The target is thioredoxin from Syntrophaceae.

Target sequence: MDVNQNELRKLAVVTPGLETQSEADFRKALSGGKPMVVDFGSNSCIPCRQLRPVLQTIRKDYAGKLEVLIIDIRNNQKLAAEYQIQMIPTVVFFDPAGKEVFRHQGFMSEEKVKDQLTKMRVV

Starting binder sequence: NPLTRAELEAIRRRLQRLIREAVEILKREQAAGVASANENLVIIHLYYEWFNGEYRAYKRGQVSADQAAEAAREGIRFLERLLRELRQ

Computed backbone of the complex, before any changes:
Amino acid sequence: MDVNQNELRKLAVVTPGLETQSEADFRKALSGGKPMVVDFGSNSCIPCRQLRPVLQTIRKDYAGKLEVLIIDIRNNQKLAAEYQIQMIPTVVFFDPAGKEVFRHQGFMSEEKVKDQLTKMRVV
Amino acid sequence: NPLTRAELEAIRRRLQRLIREAVEILKREQAAGVASANENLVIIHLYYEWFNGEYRAYKRGQVSADQAAEAAREGIRFLERLLRELRQ
Repeated sequence: MDVNQNELRKLAVVTPGLETQSEADFRKALSGGKPMVVDFGSNSCIPCRQLRPVLQTIRKDYAGKLEVLIIDIRNNQKLAAEYQIQMIPTVVFFDPAGKEVFRHQGFMSEEKVKDQLTKMRVV
Repeated sequence: NPLTRAELEAIRRRLQRLIREAVEILKREQAAGVASANENLVIIHLYYEWFNGEYRAYKRGQVSADQAAEAAREGIRFLERLLRELRQ
């Protein structure tokens, strides 16, 4: 029996702001003393959309230990330029001091994200 | 060796079975006010959207069975882990 995608979507109530964050959110998280993972992307980019369930899983699994932000570059062009985003998606990792320590261009699997977080000692 | 059509369909059916099983539990958790239920339903919805997009492209001859299966396997991996947690 097939699962109805529209019925599933209706059960999955989306909280406003869960999908993308603002530059103000980014600046607050950057100075918040926690490590941070930032996805620079766009809703119209297929690998960016594929990254969404991965990042939501990470946000859930690391709640309280890590900030996960999804930044739409079309609405945040100055911020994207500041971090020299040349292709999307780009996933950037920041340590608790707000320093960039790693970035990945393209789709990044849950396993690869967790491996990088382990290297950064995020438990 | 590339995946056959029959193998992709088996993977698709497995994904759908796991989604039904998880959704049954999560609907009860939603009714009981469990905070994480909605987060898990959102993640499941996003994985299923990803797979369905790839599956439609596969049927149109635009992507391989292996590529469509990759999307399904990502969702299956999440669902198997989630179900182990939910059954505890």

All structures and effects on binding here are a prediction model's presumably sensible estimates, and none has been measured.

What happens when the binder's second helix takes the mutation Gly53 to Glu? Predicted affinity rises, and this variant becomes the current lead. Glycine has no side chain and makes no lasting contact, whereas glutamate forms a salt bridge with the target's Arg49. The gain probably comes from adding a charge pair where there is no existing contact to sacrifice.

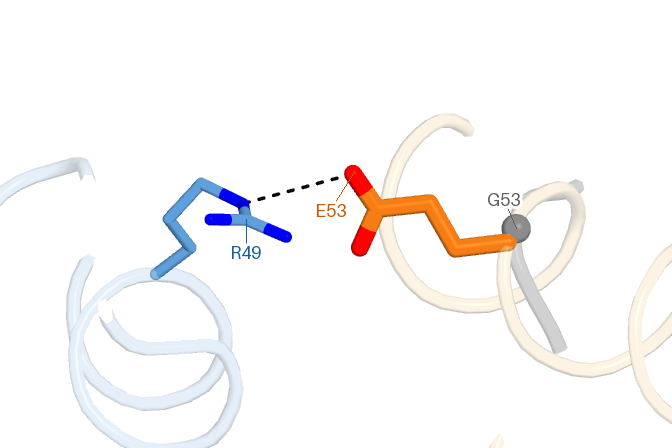
Gly53 to Glu is shown beside target Arg49, with the old residue in gray, the new one in orange and target residues in blue. The close-ups each come from a single predicted structure, whose polar contacts are dashed; the text follows the consensus of the predictions, so the two can differ.

What about Gln16 to Leu with Ile19 to Val, both in the binder's first helix? Predicted affinity falls sharply, so neither is kept. Gln16 lies against the target's Asp2 and Val3, and leucine holds on to neither. Val19 still meets target Val3, as isoleucine does, but is a carbon smaller. A looser grip on the target's N-terminus is the likely cause, though the two mutations cannot be judged separately.

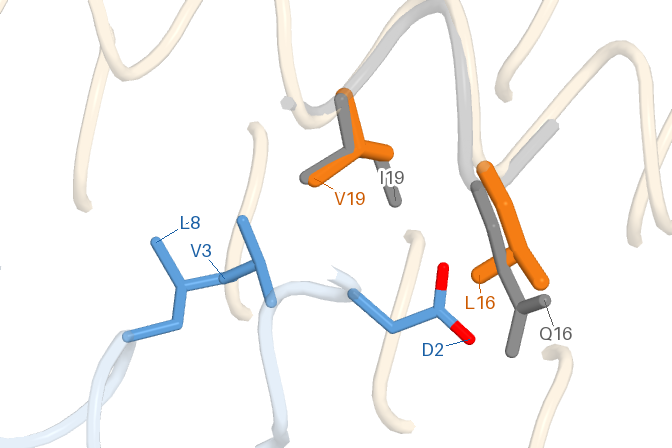
Gln16 to Leu and Ile19 to Val are shown with target Asp2, Val3 and Leu8.

How does the binder respond to Leu46 to Glu, midway along its second helix? There is a large fall in predicted affinity, and the current lead stands. Leu46 rests against the target's Arg52 and Pro53, but with glutamate the binder can no longer be placed reliably. An arginine nearby does not guarantee a salt bridge: this spot seems to need nonpolar contact with the proline ring and the arginine's carbon chain.

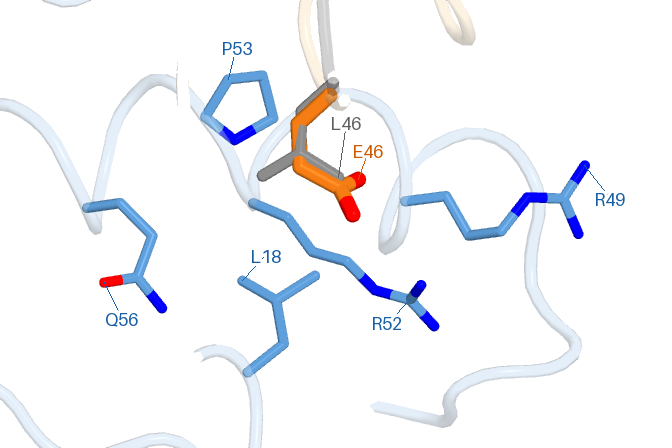
Leu46 to Glu appears among target Arg49, Arg52, Pro53 and Gln56.

And if Leu46 to Glu comes with Leu41 to Phe, earlier in the same helix? Again predicted affinity falls steeply, and the pair is dropped. In the current lead, Leu41 touches the target's Leu11 and Ala12. The variant's pose is too uncertain to read new contacts from, but the glutamate alone is enough to produce a loss of this kind.

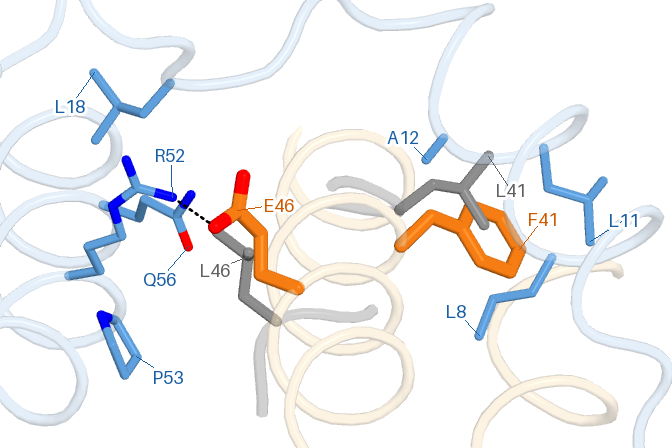
Leu46 to Glu and Leu41 to Phe are drawn with target Leu11, Ala12, Arg52 and Pro53.

What does Leu41 to Phe do by itself? Predicted affinity is essentially unchanged, so the current lead keeps its leucine. The ring covers the same target residues, Leu11 and Ala12, which suggests that either hydrophobic side chain serves this patch.

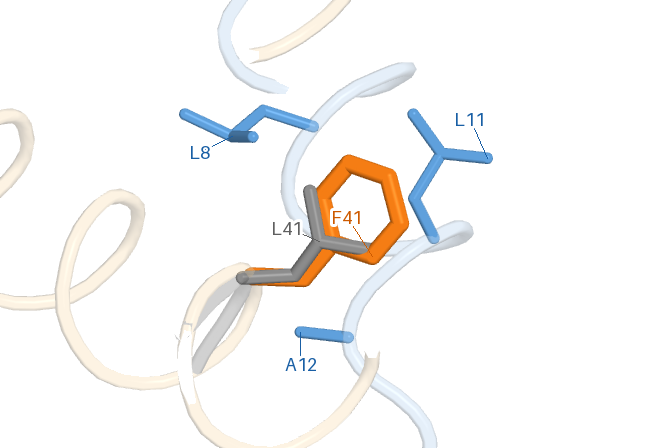
Leu41 to Phe is shown near target Leu8, Leu11 and Ala12.

What follows from Leu41 to Tyr with Tyr47 to Ile, both on the binder's second helix? Predicted affinity falls a long way, and both are discarded. The original residues meet the target's Leu11 and Ala12, and its Pro53, respectively, while the variant yields no trustworthy pose. A hydroxyl may be unwelcome on the nonpolar patch, or isoleucine may be a poor substitute for a ring against proline.

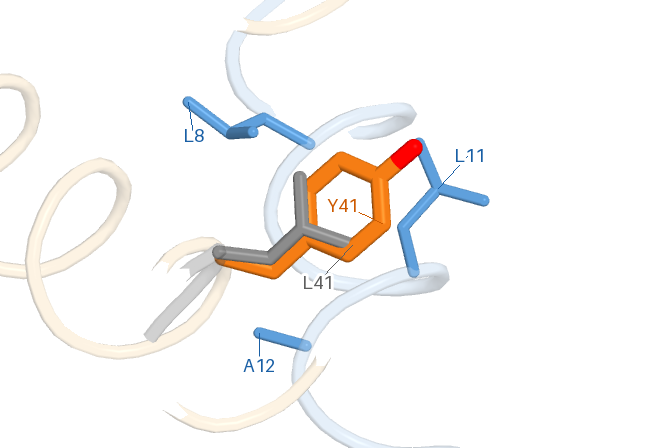
Leu41 to Tyr is shown near target Leu8, Leu11 and Ala12.

How does that helix take Ile43 to Pro with Tyr48 to Leu? The fall in predicted affinity is severe, and the current lead stays. Ile43 spans the target's Gln56, Thr57 and Lys60, while Tyr48 contacts target Val3, Gln5 and Leu8 and hydrogen bonds to the Val3 backbone. No dependable pose remains. Proline tends to disrupt helices and leucine's side chain cannot hydrogen bond, so either could be responsible.

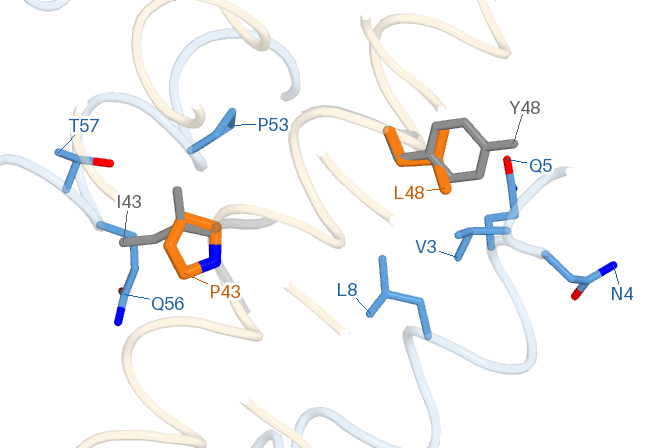
Tyr48 to Leu and Ile43 to Pro appear with target Val3, Gln5, Leu8, Gln56 and Thr57.

What comes of Gln30 to Arg, late in the binder's first helix? Predicted affinity rises, and Arg30 joins Glu53 in the current lead. Both glutamine and arginine hydrogen bond to the backbone of target Leu11. Elsewhere, binder His45 picks up target Ala12, and binder Ile44 lets go of target Leu8. Arginine may be the better partner for a backbone carbonyl, but the contacts do not clearly explain the gain.

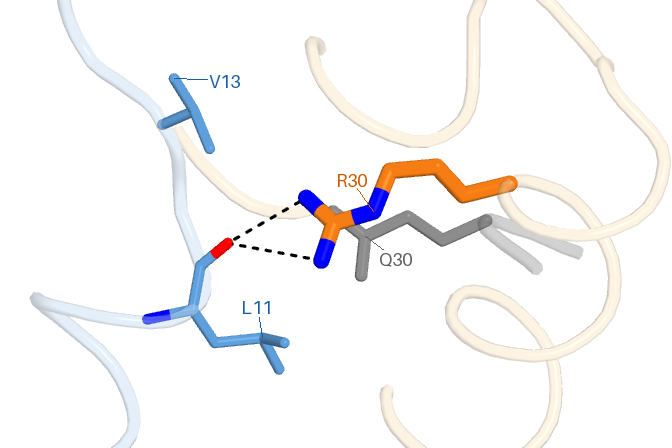
Gln30 to Arg is drawn beside target Leu11 and Val13.

Staying on that helix, what about Arg20 to Pro with Val23 to Ile? Predicted affinity falls, and the variant is set aside. Proline still touches the target's Met1 and Val3 but loses arginine's hydrogen bond to the Met1 backbone. Ile23 settles against target Leu8, which valine only grazes, and binder Asn38 shifts its hydrogen bond from target Val13 to Thr15. The lost bond to Met1 and a proline within the helix plausibly outweigh the added packing.

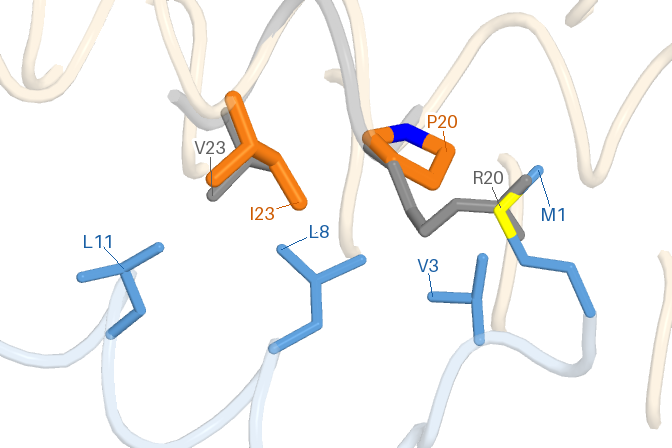
Arg20 to Pro and Val23 to Ile are shown with target Met1, Val3, Leu8 and Leu11.

Where do Leu41 to Phe and His45 to Tyr take the binder? Together they lower predicted affinity and are not kept. Phe41 preserves leucine's contacts. Tyr45 retains the target's Leu8 and Arg9 but trades Ala12 for Gln5, and among other losses binder Glu49 parts from that glutamine. Since Phe41 alone is neutral in an earlier variant, crowding by the larger tyrosine is a reasonable suspicion.

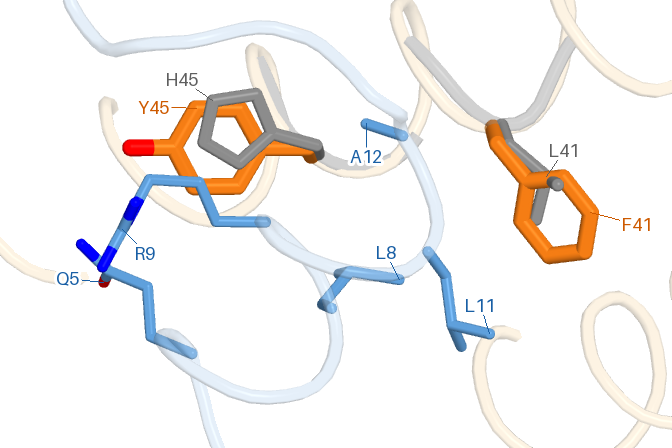
His45 to Tyr and Leu41 to Phe appear with target Gln5, Leu8, Arg9, Leu11 and Ala12.

What if Leu41 to Phe is paired with Asn38 to Ser, near the start of the second helix? Here too predicted affinity falls, leaving the current lead in place. Asn38 touches target Val13 and hydrogen bonds to its backbone, whereas the shorter serine only brushes target Thr15. Position 41 keeps its usual partners, so the lost reach at 38 seems the likelier cause.

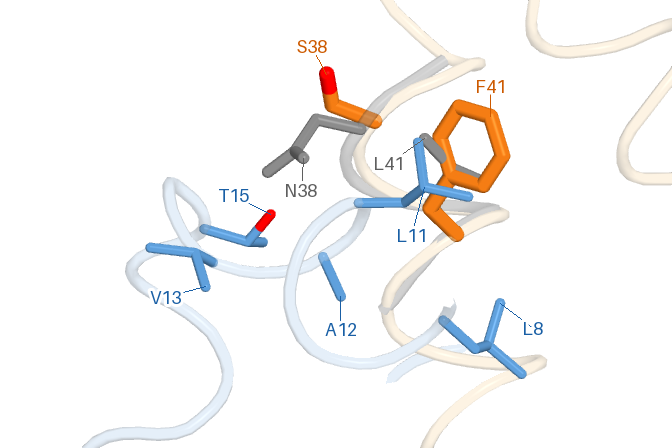
Leu41 to Phe and Asn38 to Ser are drawn with target Leu11, Ala12, Val13 and Thr15.

How do Val23 to Trp in the first helix and Asn40 to Asp in the second fare? Predicted affinity falls heavily, and neither carries forward. Tryptophan reaches the target's Val3, Asn4, Glu7 and Leu8, far more than valine does, and Asp40 turns a simple contact with target Lys60 into a salt bridge. However, binder Gln16 and Arg20 lose their packing against the target's N-terminus. The bulky ring may displace that segment, so that new contacts cost more than they bring.

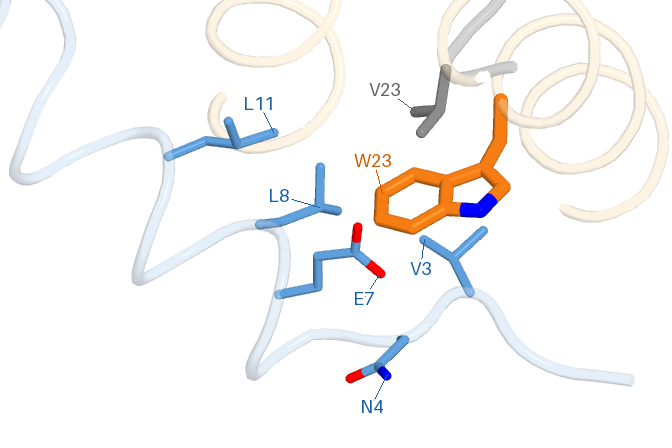
Val23 to Trp is shown among target Val3, Asn4, Glu7, Leu8 and Leu11.

What is the effect of Leu41 to Phe with Trp50 to Val, further along the second helix? Predicted affinity rises, and both enter the current lead. Phe41 stays on the target's Leu11 and Ala12. Trp50 lies against target Gln50 and Phe107, while valine meets target Arg49 and Gln50. Among other shifts, binder Val42 moves from target Val14 to Thr15 and Gln56. The smaller residue may let the helix seat better, although Val50 is never tested alone.

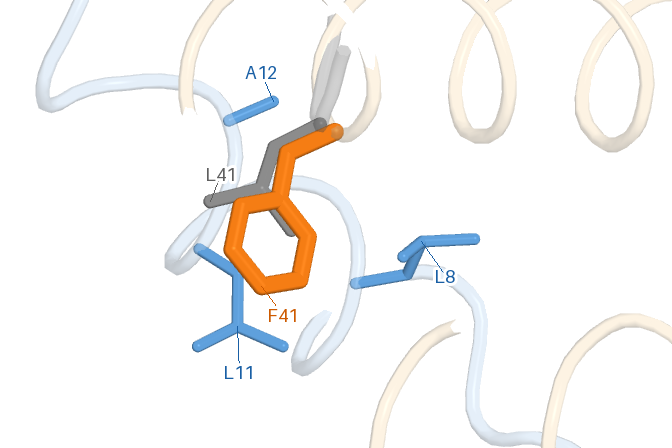
Leu41 to Phe is drawn with target Leu8, Leu11 and Ala12.

What does Glu39 to Thr do, early in the same helix? It brings a steep fall in predicted affinity and is rejected. Glu39 lies against the target's Lys60, while threonine finds no consistent partner. Binder Val42 and Ile43 also lose target Gln56 and Thr57, respectively, and binder Glu74 loses a hydrogen bond to the backbone of target Glu110. A long acidic side chain beside the lysine may steady this whole region.

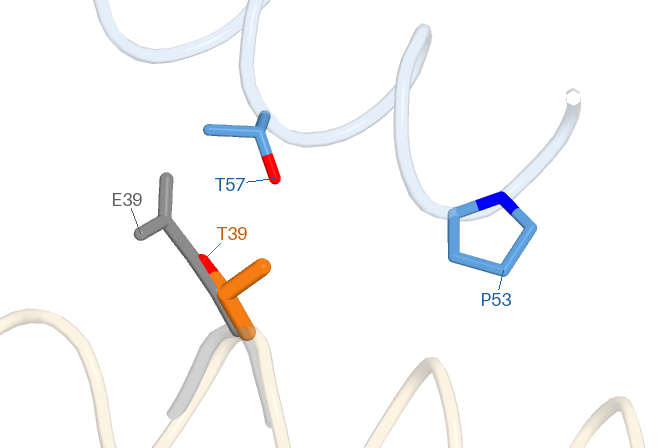
Glu39 to Thr is shown with target Pro53 and Thr57, with the old binder laid onto the new pose.

And Tyr47 to Val, two turns further on? Predicted affinity falls far below that of the current lead, so tyrosine stays. Valine still touches the target's Pro53, but binder Gln16 loses target Val3 and binder Val42 loses target Gln56. A broad aromatic face probably covers proline better than a short branched side chain, which also fits the earlier variant containing Ile47.

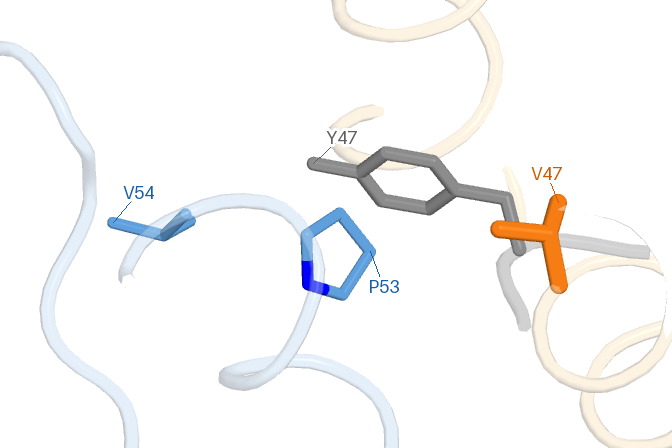
Tyr47 to Val appears beside target Pro53 and Val54.

What happens with Phe41 to Leu, a reversion, plus Arg56 to Ile late in the second helix? Predicted affinity holds about level, and the current lead is retained. Leucine only skims the target's Leu11 and Ala12, where phenylalanine sits firmly, and isoleucine gives up arginine's faint contact with target Gln5. Neither difference appears to matter much, unless they offset each other.

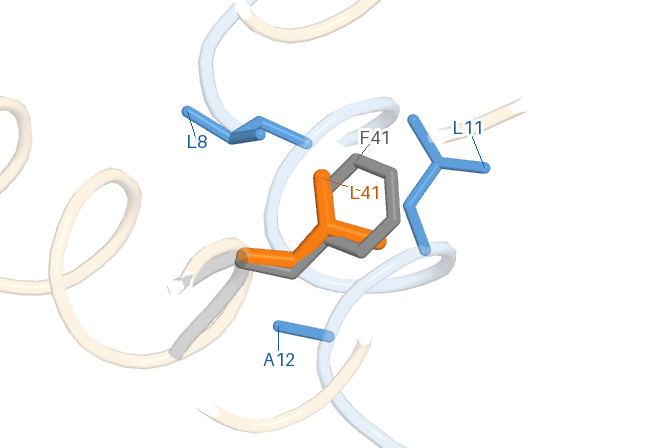
Phe41 to Leu is shown near target Leu8, Leu11 and Ala12.

How about Asn52 to Tyr in the second helix with Arg81 to Lys in the third? Predicted affinity rises, and this variant becomes the current lead. Tyr52 gives up asparagine's hydrogen bond to target Gln5 and gains no stable contact. Lys81, like arginine, forms a salt bridge with target Glu110 while sitting near the like charge of target Lys114. Elsewhere, binder Gln16 moves its hydrogen bond from target Asp2 to the Val3 backbone, and binder Ile19 and Val23 gain target Leu8 and Leu11, respectively. The mutated residues' own contacts do not explain the rise, which may be indirect.

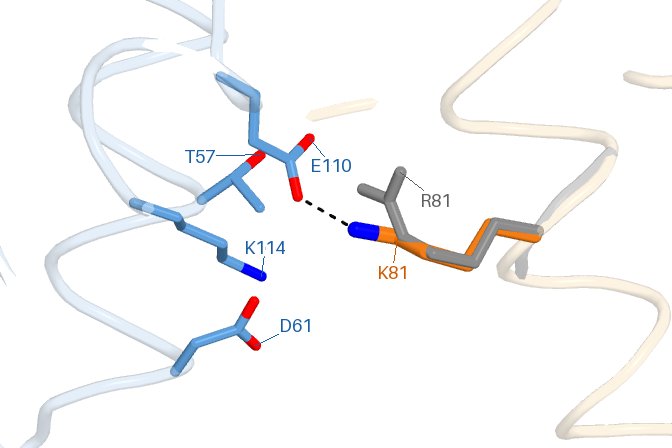
Arg81 to Lys is drawn with target Thr57, Asp61, Glu110 and Lys114.

That variant is the best overall, with predicted affinity far above the starting binder's and a confidently modelled interface. It carries Gln30 to Arg, Leu41 to Phe, Trp50 to Val, Asn52 to Tyr, Gly53 to Glu and Arg81 to Lys.

Final binder sequence: NPLTRAELEAIRRRLQRLIREAVEILKRERAAGVASANENFVIIHLYYEVFYEEYRAYKRGQVSADQAAEAAREGIRFLEKLLRELRQ

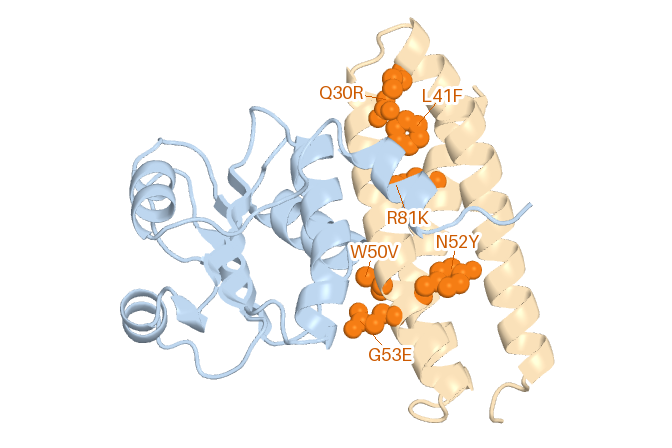
The final complex is shown with the target in pale blue, the binder in pale orange and side chains that differ from the start as orange spheres.

So what does this target want from a binder? The predictions favor a second helix with a largely nonpolar center: Leu46 and an aromatic Tyr47 against target Pro53, Ile43 against target Gln56, Thr57 and Lys60, and His45 and Tyr48 around target Leu8. Binder position 41 accepts leucine or phenylalanine, and a small valine at 50 does well alongside the latter.

Around that center they favor long polar side chains, with Glu53 at target Arg49, Glu39 beside target Lys60, Arg30 at the backbone of target Leu11, and a positive residue at 81 facing target Glu110. On the binder's first helix, Gln16, Ile19 and Arg20 hold the target's N-terminus. The predictions argue against an acid at 46, valine at 47 and threonine at 39. Less certainly, since the evidence comes from paired mutations, they also disfavor prolines within the helices, serine at 38 and extra bulk at 23 or 45.